Q: The target is a DUF4031 domain-containing protein, with this sequence: MIYVDVLMDHGWKMRGHRVKNCHMFCDGDLEELHLFAESIGMKRSWFQNKRVPHYDLREVRRNDAVLKGAKELTRKEAVAIWKKLYPKVK

The starting antibody Fv, numbered sequentially along its heavy (H:) and light (L:) chains, is: VH: QVQLVQSGAEVKKPGSSVKVSCKASGYTFTHYPLNWVRQAPGQGLEWMGEIFLLRDFTYYNEKFKAKATITADKSTSTAYMELSSLRSEDTAVYYCARDAENGGSALEYWGQGTTVTVSS VL: DIQMTQSPSSLSASVGDRVTITCRASQDVEEYLNWYQQKPGKAPKLLIYYTDELQSGVPSRFSGSGSGTDFTFTISSLQPEDIATYFCQQNYGLLWTFGGGTKVEIK

Backbone model:
Amino acid sequence: MIYVDVLMDHGWKMRGHRVKNCHMFCDGDLEELHLFAESIGMKRSWFQNKRVPHYDLREVRRNDAVLKGAKELTRKEAVAIWKKLYPKVK
Amino acid sequence: QVQLVQSGAEVKKPGSSVKVSCKASGYTFTHYPLNWVRQAPGQGLEWMGEIFLLRDFTYYNEKFKAKATITADKSTSTAYMELSSLRSEDTAVYYCARDAENGGSALEYWGQGTTVTVSS
Amino acid sequence: DIQMTQSPSSLSASVGDRVTITCRASQDVEEYLNWYQQKPGKAPKLLIYYTDELQSGVPSRFSGSGSGTDFTFTISSLQPEDIATYFCQQNYGLLWTFGGGTKVEIK
Repeated sequence: MIYVDVLMDHGWKMRGHRVKNCHMFCDGDLEELHLFAESIGMKRSWFQNKRVPHYDLREVRRNDAVLKGAKELTRKEAVAIWKKLYPKVK
Repeated sequence: QVQLVQSGAEVKKPGSSVKVSCKASGYTFTHYPLNWVRQAPGQGLEWMGEIFLLRDFTYYNEKFKAKATITADKSTSTAYMELSSLRSEDTAVYYCARDAENGGSALEYWGQGTTVTVSS
Repeated sequence: DIQMTQSPSSLSASVGDRVTITCRASQDVEEYLNWYQQKPGKAPKLLIYYTDELQSGVPSRFSGSGSGTDFTFTISSLQPEDIATYFCQQNYGLLWTFGGGTKVEIK
């Protein structure tokens, strides 16, 4: 499943203006996430290989993702899924 | 080597239909969107729609939504576009084209084109 | 629909000349702007994607620039094999549109 969370101000600017973004991530194969991201105009080089592997989407890309079947999550739902998929390591 | 090979030229009468094929090879057919683009004689390019089998997704330019039906056959790695109720203004070259890898969905690979001529 | 206005519609230049083609979008398309070359009787060929990224195998005399609504395509030194029609295309959302084309000829 491909997920997108809520558009929020994360401090990103584009041509001097603040822009909102969301996270796009998956609970399955990362290759499917990459192929999905490419299909909505993302580059693989924009992938954030962090504790929660994801792409950052602006509004238009988020709208395209939802149209192509990504599931919209609230902020709390996204955190709950993240905790299940990427539990802390001590 | 990605290749897109299209069906041959068609001459059709007004009111009939035509089905253009685009056989893909050299990549996993379901993993990249396949697009249809038309070019009327002496004119520019118009994007008609896409099919993306990884997500069972088909999306049309609204201008062509009543005219075109885009389908695909995974087993033969072939995409199809059917044009209905043909009119003289449907005379054009029709291209299939695949999205780029890492290119932000630009159209990197193109078929050779299929000329459809609608004449009374 | 995002309209793409391309200018000029045609031009003639000498071998070695610098050629500039412009493309204007009716609304902000960020950097989602591509350039294609089409020779007579052939399918279009992608030259530049994402405003200024050169497609593999494309000669370095081709370049792109711009952002938002105003974009420029440049051939730094026109060669005989560059006789073609050039198109811009936005792929900002899912509905893509092309410019009207610029026919480039050699004097």

A: Every structure and binding outcome here is computed, not measured.

Q: What happens with H:Phe57Arg and L:Tyr50Glu? The phenylalanine rests against target Leu67 and Lys68, the tyrosine against target Lys43 and Trp46.

A: Predicted affinity is far lower, and no reliable binding geometry emerges. Trading both aromatic rings for charges probably sacrifices useful packing, though either mutation could be responsible.

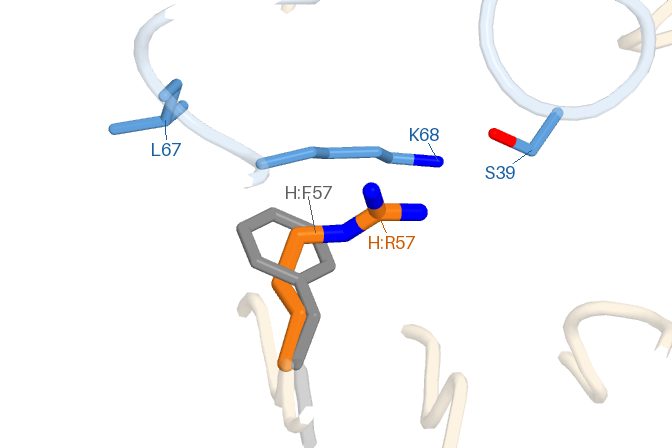
H:Phe57Arg near target Ser39, Leu67 and Lys68, with the old side chain gray, the new one orange and target residues blue. Only one of the repeated predictions is pictured each time, with dashes for its possible hydrogen bonds; the text goes by what most predictions agree on, which may be fewer bonds.

Q: What about H:Gly104Phe with L:Gly93Asp? The heavy-chain glycine grazes target Gly41, Met42 and Lys43; the light-chain one grazes target Val60, Arg61 and Asp64.

A: The modelled interaction gets much weaker, with the antibody's placement uncertain. The ring may not fit, or the aspartate may be repelled by target Asp64.

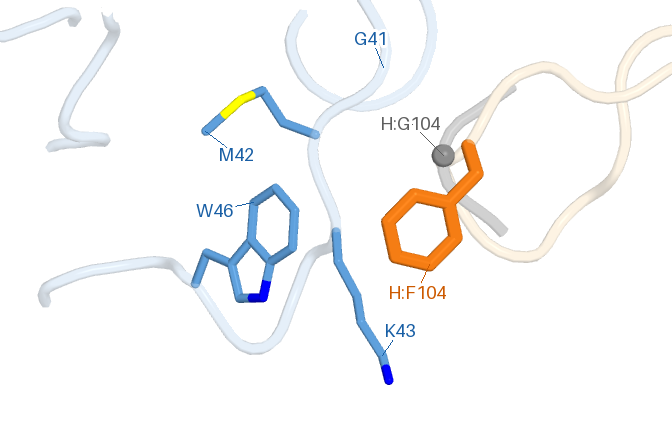
H:Gly104Phe beside target Gly41, Met42, Lys43 and Trp46.

Q: And H:Gly104Thr with H:Asn102Ala? The asparagine hydrogen-bonds to the target's Arg44 backbone and, through its own backbone, to target Glu38.

A: Predicted affinity hardly moves, so the baseline stays. Both bonds disappear and H:Ala102 only brushes target Lys43, but H:Thr104 settles against that lysine, perhaps compensating.

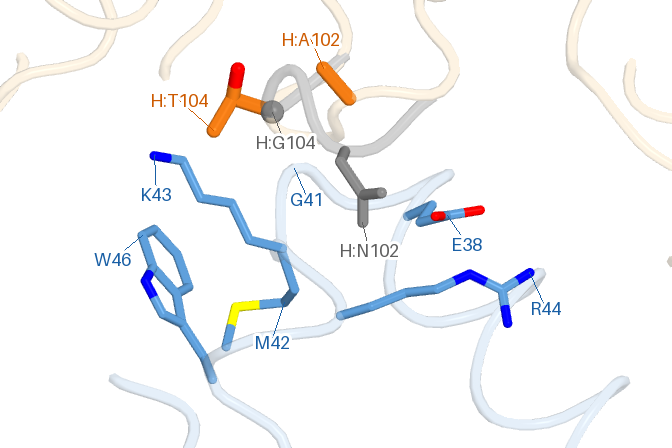
H:Gly104Thr and H:Asn102Ala near target Glu38, Lys43 and Arg44.

Q: Suppose H:Asn102Pro replaces that asparagine, while L:Asp28Ser changes a residue salt-bridged to target Arg15?

A: The modelled interaction gets weaker. The salt bridge goes, as do position 102's hydrogen bonds and one from H:Ser105 to the target's Glu38 backbone. Proline lacks a backbone NH and may distort the loop, but the lost charge could matter too.

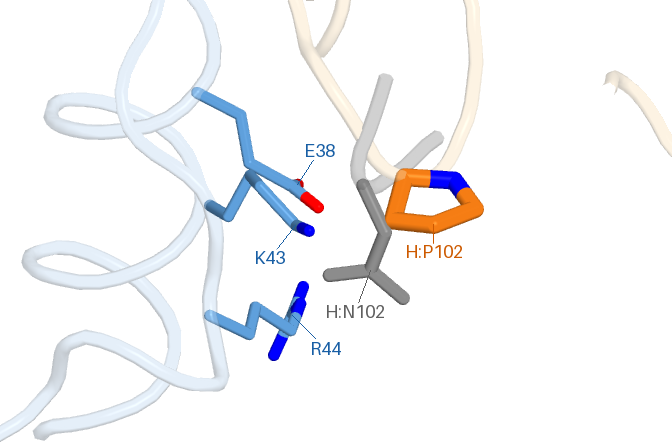
H:Asn102Pro with target Glu38, Lys43 and Arg44.

Q: How do H:Pro33Arg and H:Ser105Met fare? The proline touches target Ser39, and the serine hydrogen-bonds to the target backbone at Glu38 and Gly41.

A: Predicted affinity is about level. H:Arg33 keeps the Ser39 contact but approaches the like-charged target Lys68. H:Met105 lies along target Ser39, Ile40 and Gly41, so packing may offset the lost bonds.

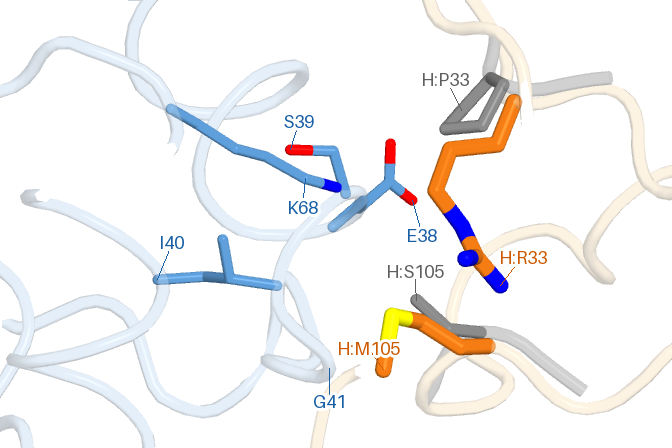
H:Ser105Met and H:Pro33Arg near target Ser39, Ile40, Gly41 and Lys68.

Q: What of L:Tyr32Leu and L:Tyr92Trp? L:Tyr32 contacts and hydrogen-bonds to target Gly41 and Arg61. L:Tyr92 touches target Val60, and its backbone bonds to Arg61.

A: This pair makes the modelled interaction far weaker and leaves no dependable pose. Leucine cannot reproduce tyrosine's side-chain hydrogen bonds, and tryptophan may crowd its site.

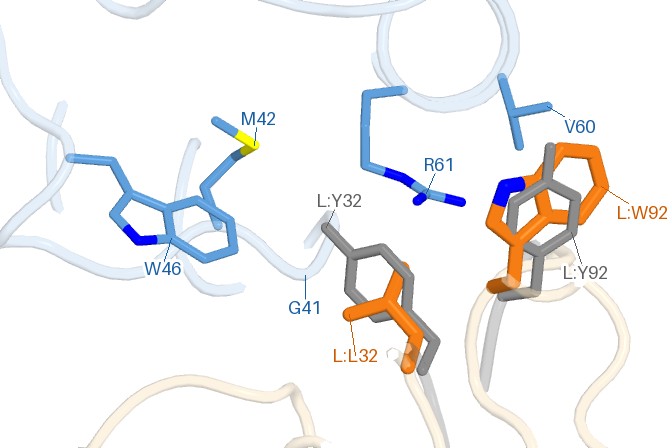
L:Tyr92Trp and L:Tyr32Leu near target Gly41, Val60 and Arg61.

Q: Consider H:Phe52His, at a ring touching target Ser39, plus H:Ser105Gln, at the serine bonded to the target backbone.

A: Predicted affinity is much lower. H:His52 contacts target Lys68 instead. H:Gln105 lies along target residues 39 to 41 and hydrogen-bonds to Asp64 and the Ser39 backbone. These contacts don't explain the drop, though burying polar groups may be costly.

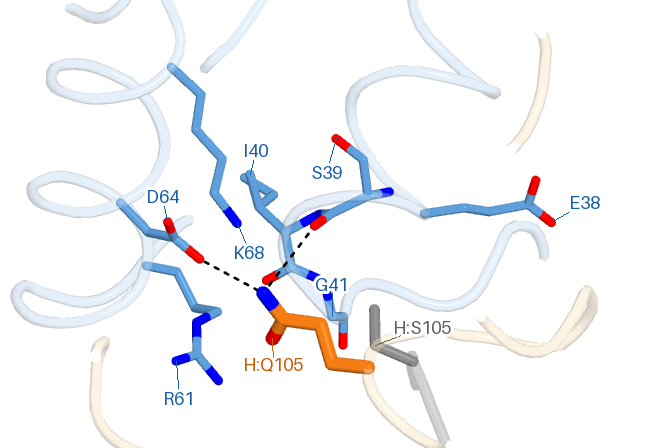
H:Ser105Gln near target Ser39, Ile40, Gly41 and Asp64.

Q: And H:Phe52Trp at that same ring, with H:Gly104Ala at the glycine skimming target residues 41 to 43?

A: The modelled interaction gets stronger, and this becomes the baseline. H:Trp52 spans target Phe36, Ser39 and Lys68, while H:Ala104 makes no lasting contact. L:Glu31 gains a salt bridge to target Arg58, although H:Tyr32 leaves target Leu35 and H:Arg55 loses its bond to the Lys68 backbone. The broader ring plausibly helps, but alanine might also steady its loop.

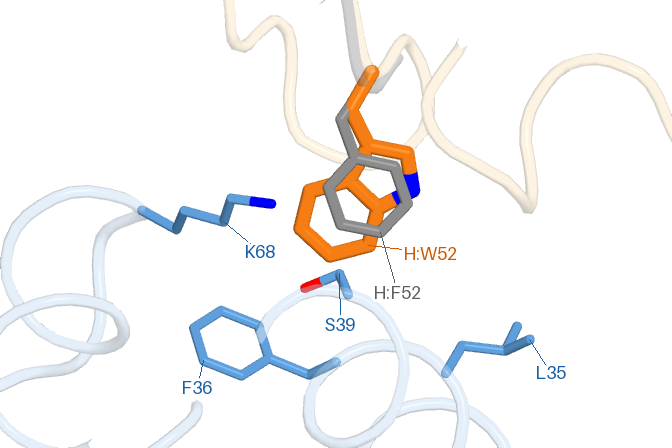
H:Phe52Trp with target Leu35, Phe36, Ser39 and Lys68.

Q: What do H:Pro33Gly and L:Leu94Pro do? The proline meets target Ser39; the leucine lies against target Asp64, Leu67 and Lys68.

A: They leave predicted affinity far lower. H:Gly33 loses touch with the target, and L:Pro94 retains only Leu67. Reduced packing and altered loop shapes are likely causes.

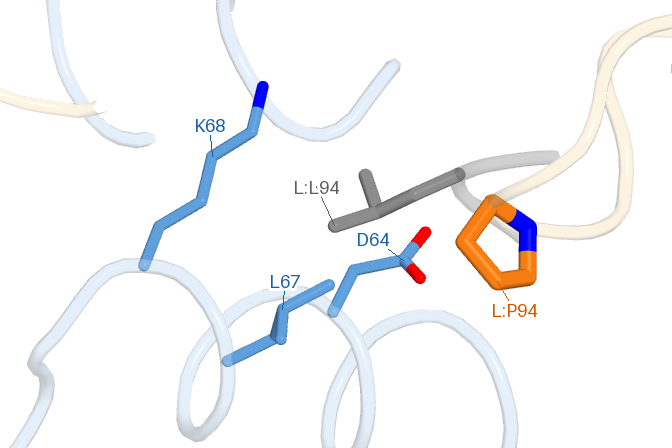
L:Leu94Pro beside target Asp64, Leu67 and Lys68.

Q: How about H:Pro33Gln with H:Trp52Asn? Both current residues touch target Ser39, and the tryptophan also reaches Phe36 and Lys68.

A: The modelled interaction becomes far weaker, without a trustworthy pose. Two polar amides probably cover this helical surface less well than the rings.

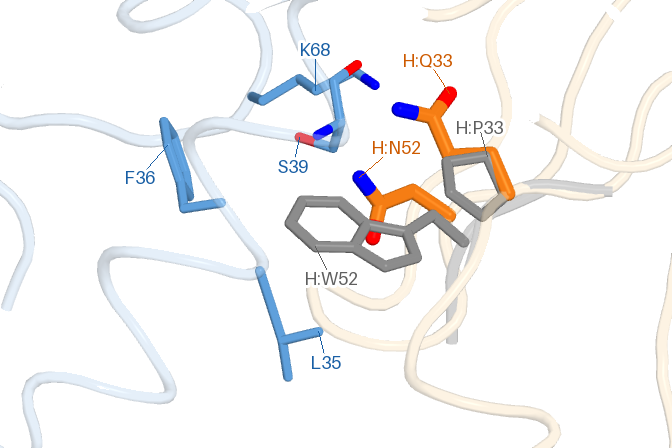
H:Trp52Asn and H:Pro33Gln near target Phe36, Ser39 and Lys68.

Q: Take H:Phe57Glu and H:Gly103Leu. The phenylalanine now touches only target Lys68, and the glycine shares a backbone-to-backbone hydrogen bond with target Met42.

A: Predicted affinity is sharply lower, and the docking is unresolved. Glutamate could pair with the lysine but may be a poor substitute for a ring lying along it. Branched leucine might also disturb its loop.

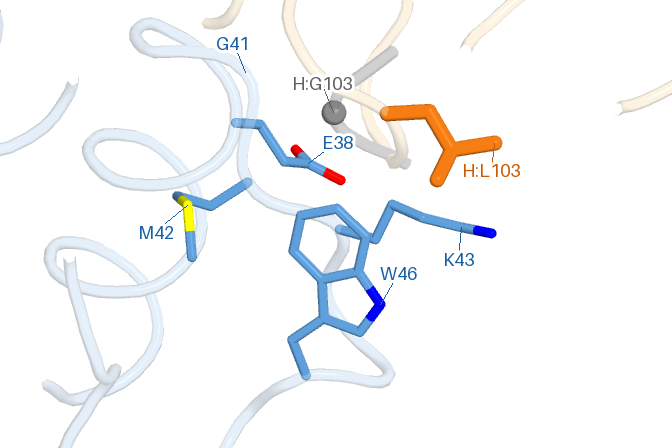
H:Gly103Leu near target Gly41, Met42 and Lys43.

Q: What if that glycine takes H:Gly103Met, alongside H:Glu101Lys at a residue that just brushes target Glu38?

A: The modelled interaction is essentially unchanged. H:Met103 gives up the Met42 bond and grazes target Lys43, while H:Lys101 nears the like-charged target Arg44. New packing elsewhere, on target Met14, Leu35 and Leu67, may compensate. Position 103 can evidently hold more than glycine.

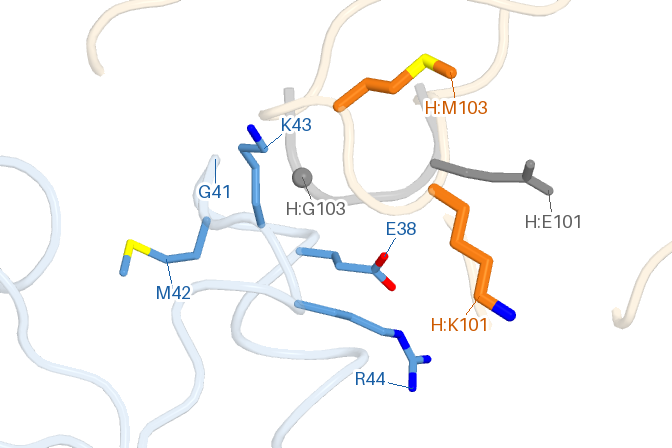
H:Glu101Lys and H:Gly103Met near target Glu38, Met42, Lys43 and Arg44.

Q: And H:Asn102Asp with L:Tyr92Asn? In this baseline, the asparagine's backbone bonds to target Glu38 and the tyrosine leans on target Val60.

A: Predicted affinity is higher, making this the new baseline. H:Asp102 keeps its bond, contacts target Lys43 and hydrogen-bonds to the Arg44 backbone. Those basic neighbours may outweigh repulsion from Glu38. L:Asn92 keeps Val60 and bonds to target Arg61, while L:Asn91 loses its backbone bond there. Either mutation could supply the gain.

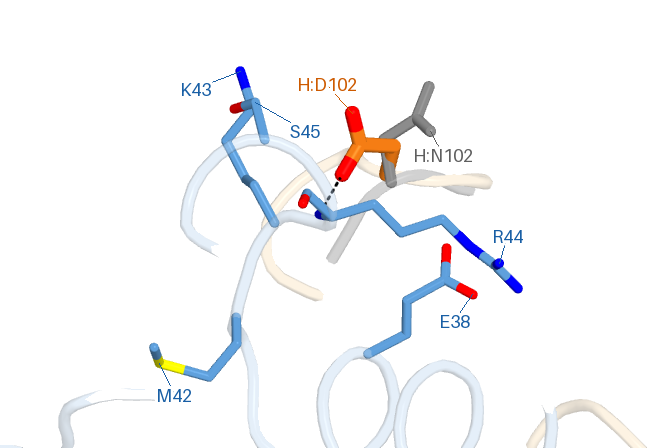
H:Asn102Asp with target Glu38, Lys43 and Arg44.

Q: What follows from H:Ser105His and L:Leu94Asn? The serine still bonds to the target backbone at Glu38 and Gly41, and the leucine touches target Asp64 and Leu67.

A: A much weaker modelled interaction, with no settled pose. Rigid histidine may fit poorly where flexible methionine was tolerated, and asparagine offers Leu67 little hydrophobic surface.

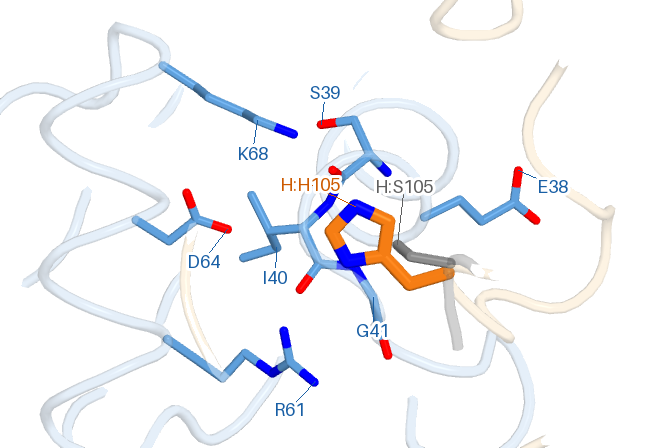
H:Ser105His near target Glu38, Ser39, Ile40 and Gly41.

Q: What about L:Tyr32Gln and L:Asn92Gln? The tyrosine covers target Gly41 and Arg61 and bonds to the Gly41 backbone; the asparagine touches target Val60 and bonds to Arg61.

A: Predicted affinity ends up far lower. L:Gln32 makes only glancing contact, L:Gln92 keeps just Val60, and H:Asp102 loses both its hydrogen bonds. That distant loss suggests the fit shifts across both chains.

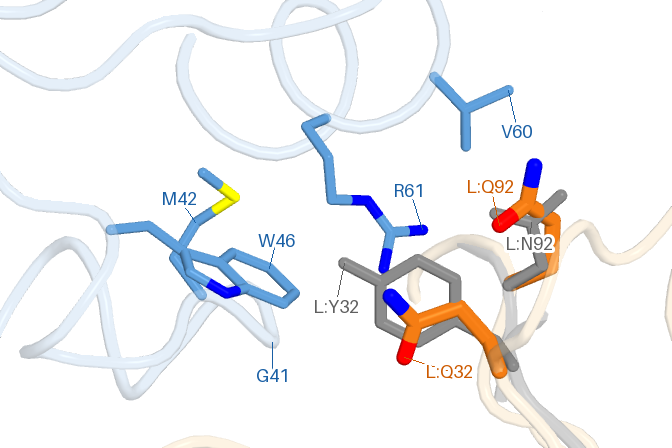
L:Tyr32Gln and L:Asn92Gln near target Gly41, Val60 and Arg61.

Q: And H:Trp52Phe with H:Arg55Val? Both current residues touch target Phe36, the tryptophan also meeting Ser39 and Lys68.

A: Predicted affinity stays about the same, and the baseline stands. H:Phe52 keeps only Ser39, while H:Val55 maintains contact with Phe36. Either valine compensates, or tryptophan matters less than its contacts suggest.

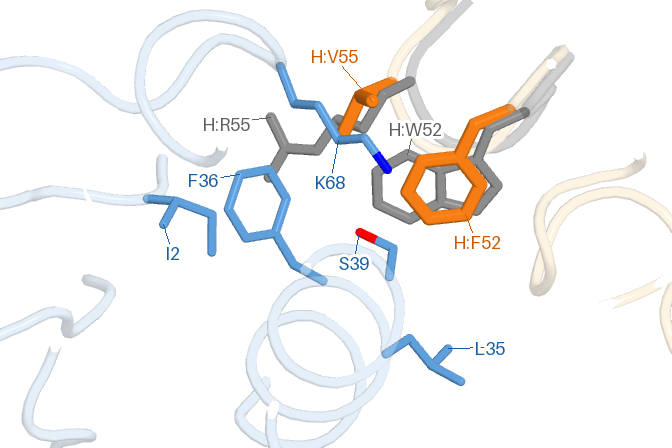
H:Trp52Phe and H:Arg55Val near target Phe36, Ser39 and Lys68.

Q: Which design is best overall?

A: The one carrying H:Phe52Trp, H:Asn102Asp, H:Gly104Ala and L:Tyr92Asn. Its interface is confidently modelled, and its predicted affinity is far higher than the start's. Its sequence is: VH: QVQLVQSGAEVKKPGSSVKVSCKASGYTFTHYPLNWVRQAPGQGLEWMGEIWLLRDFTYYNEKFKAKATITADKSTSTAYMELSSLRSEDTAVYYCARDAEDGASALEYWGQGTTVTVSS VL: DIQMTQSPSSLSASVGDRVTITCRASQDVEEYLNWYQQKPGKAPKLLIYYTDELQSGVPSRFSGSGSGTDFTFTISSLQPEDIATYFCQQNNGLLWTFGGGTKVEIK

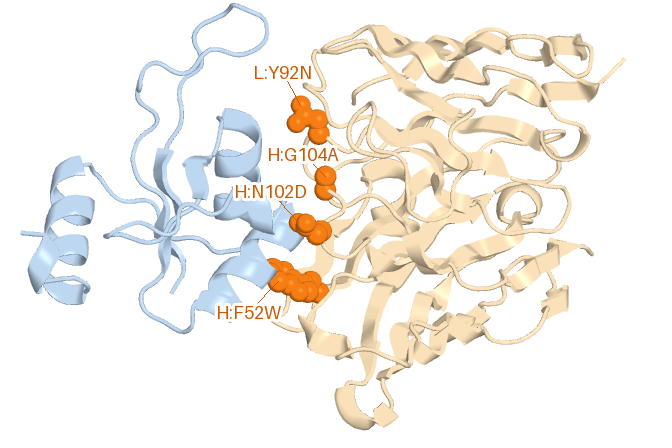
The whole final complex, with the target pale blue, the binder pale orange and the changed side chains as orange spheres.

Q: What does this target want from a binder?

A: Mutations came in pairs, so individual preferences are inferences. The predictions favor aromatic and hydrophobic cover on the target's helices: tryptophan or phenylalanine at H:52 over Ser39, H:Phe57 against Lys68, and L:Leu94 against Leu67. They also favor L:Tyr32 across target Gly41 and Arg61, with L:Asn92 bonding to that arginine.

Near target residues 38 to 44, the best design uses compact side chains: H:Asp102, H:Ala104 and H:Ser105. Its acidic L:Asp28, L:Glu30 and L:Glu31 pair with target Arg15 and Arg58, and H:Glu50 pairs with Lys68.

The predictions argue against charges at H:57, small or polar replacements at H:52 and L:94, losing the ring at L:32, and adding rings at H:104 or H:105. Extra hydrogen bonds alone don't guarantee higher predicted affinity.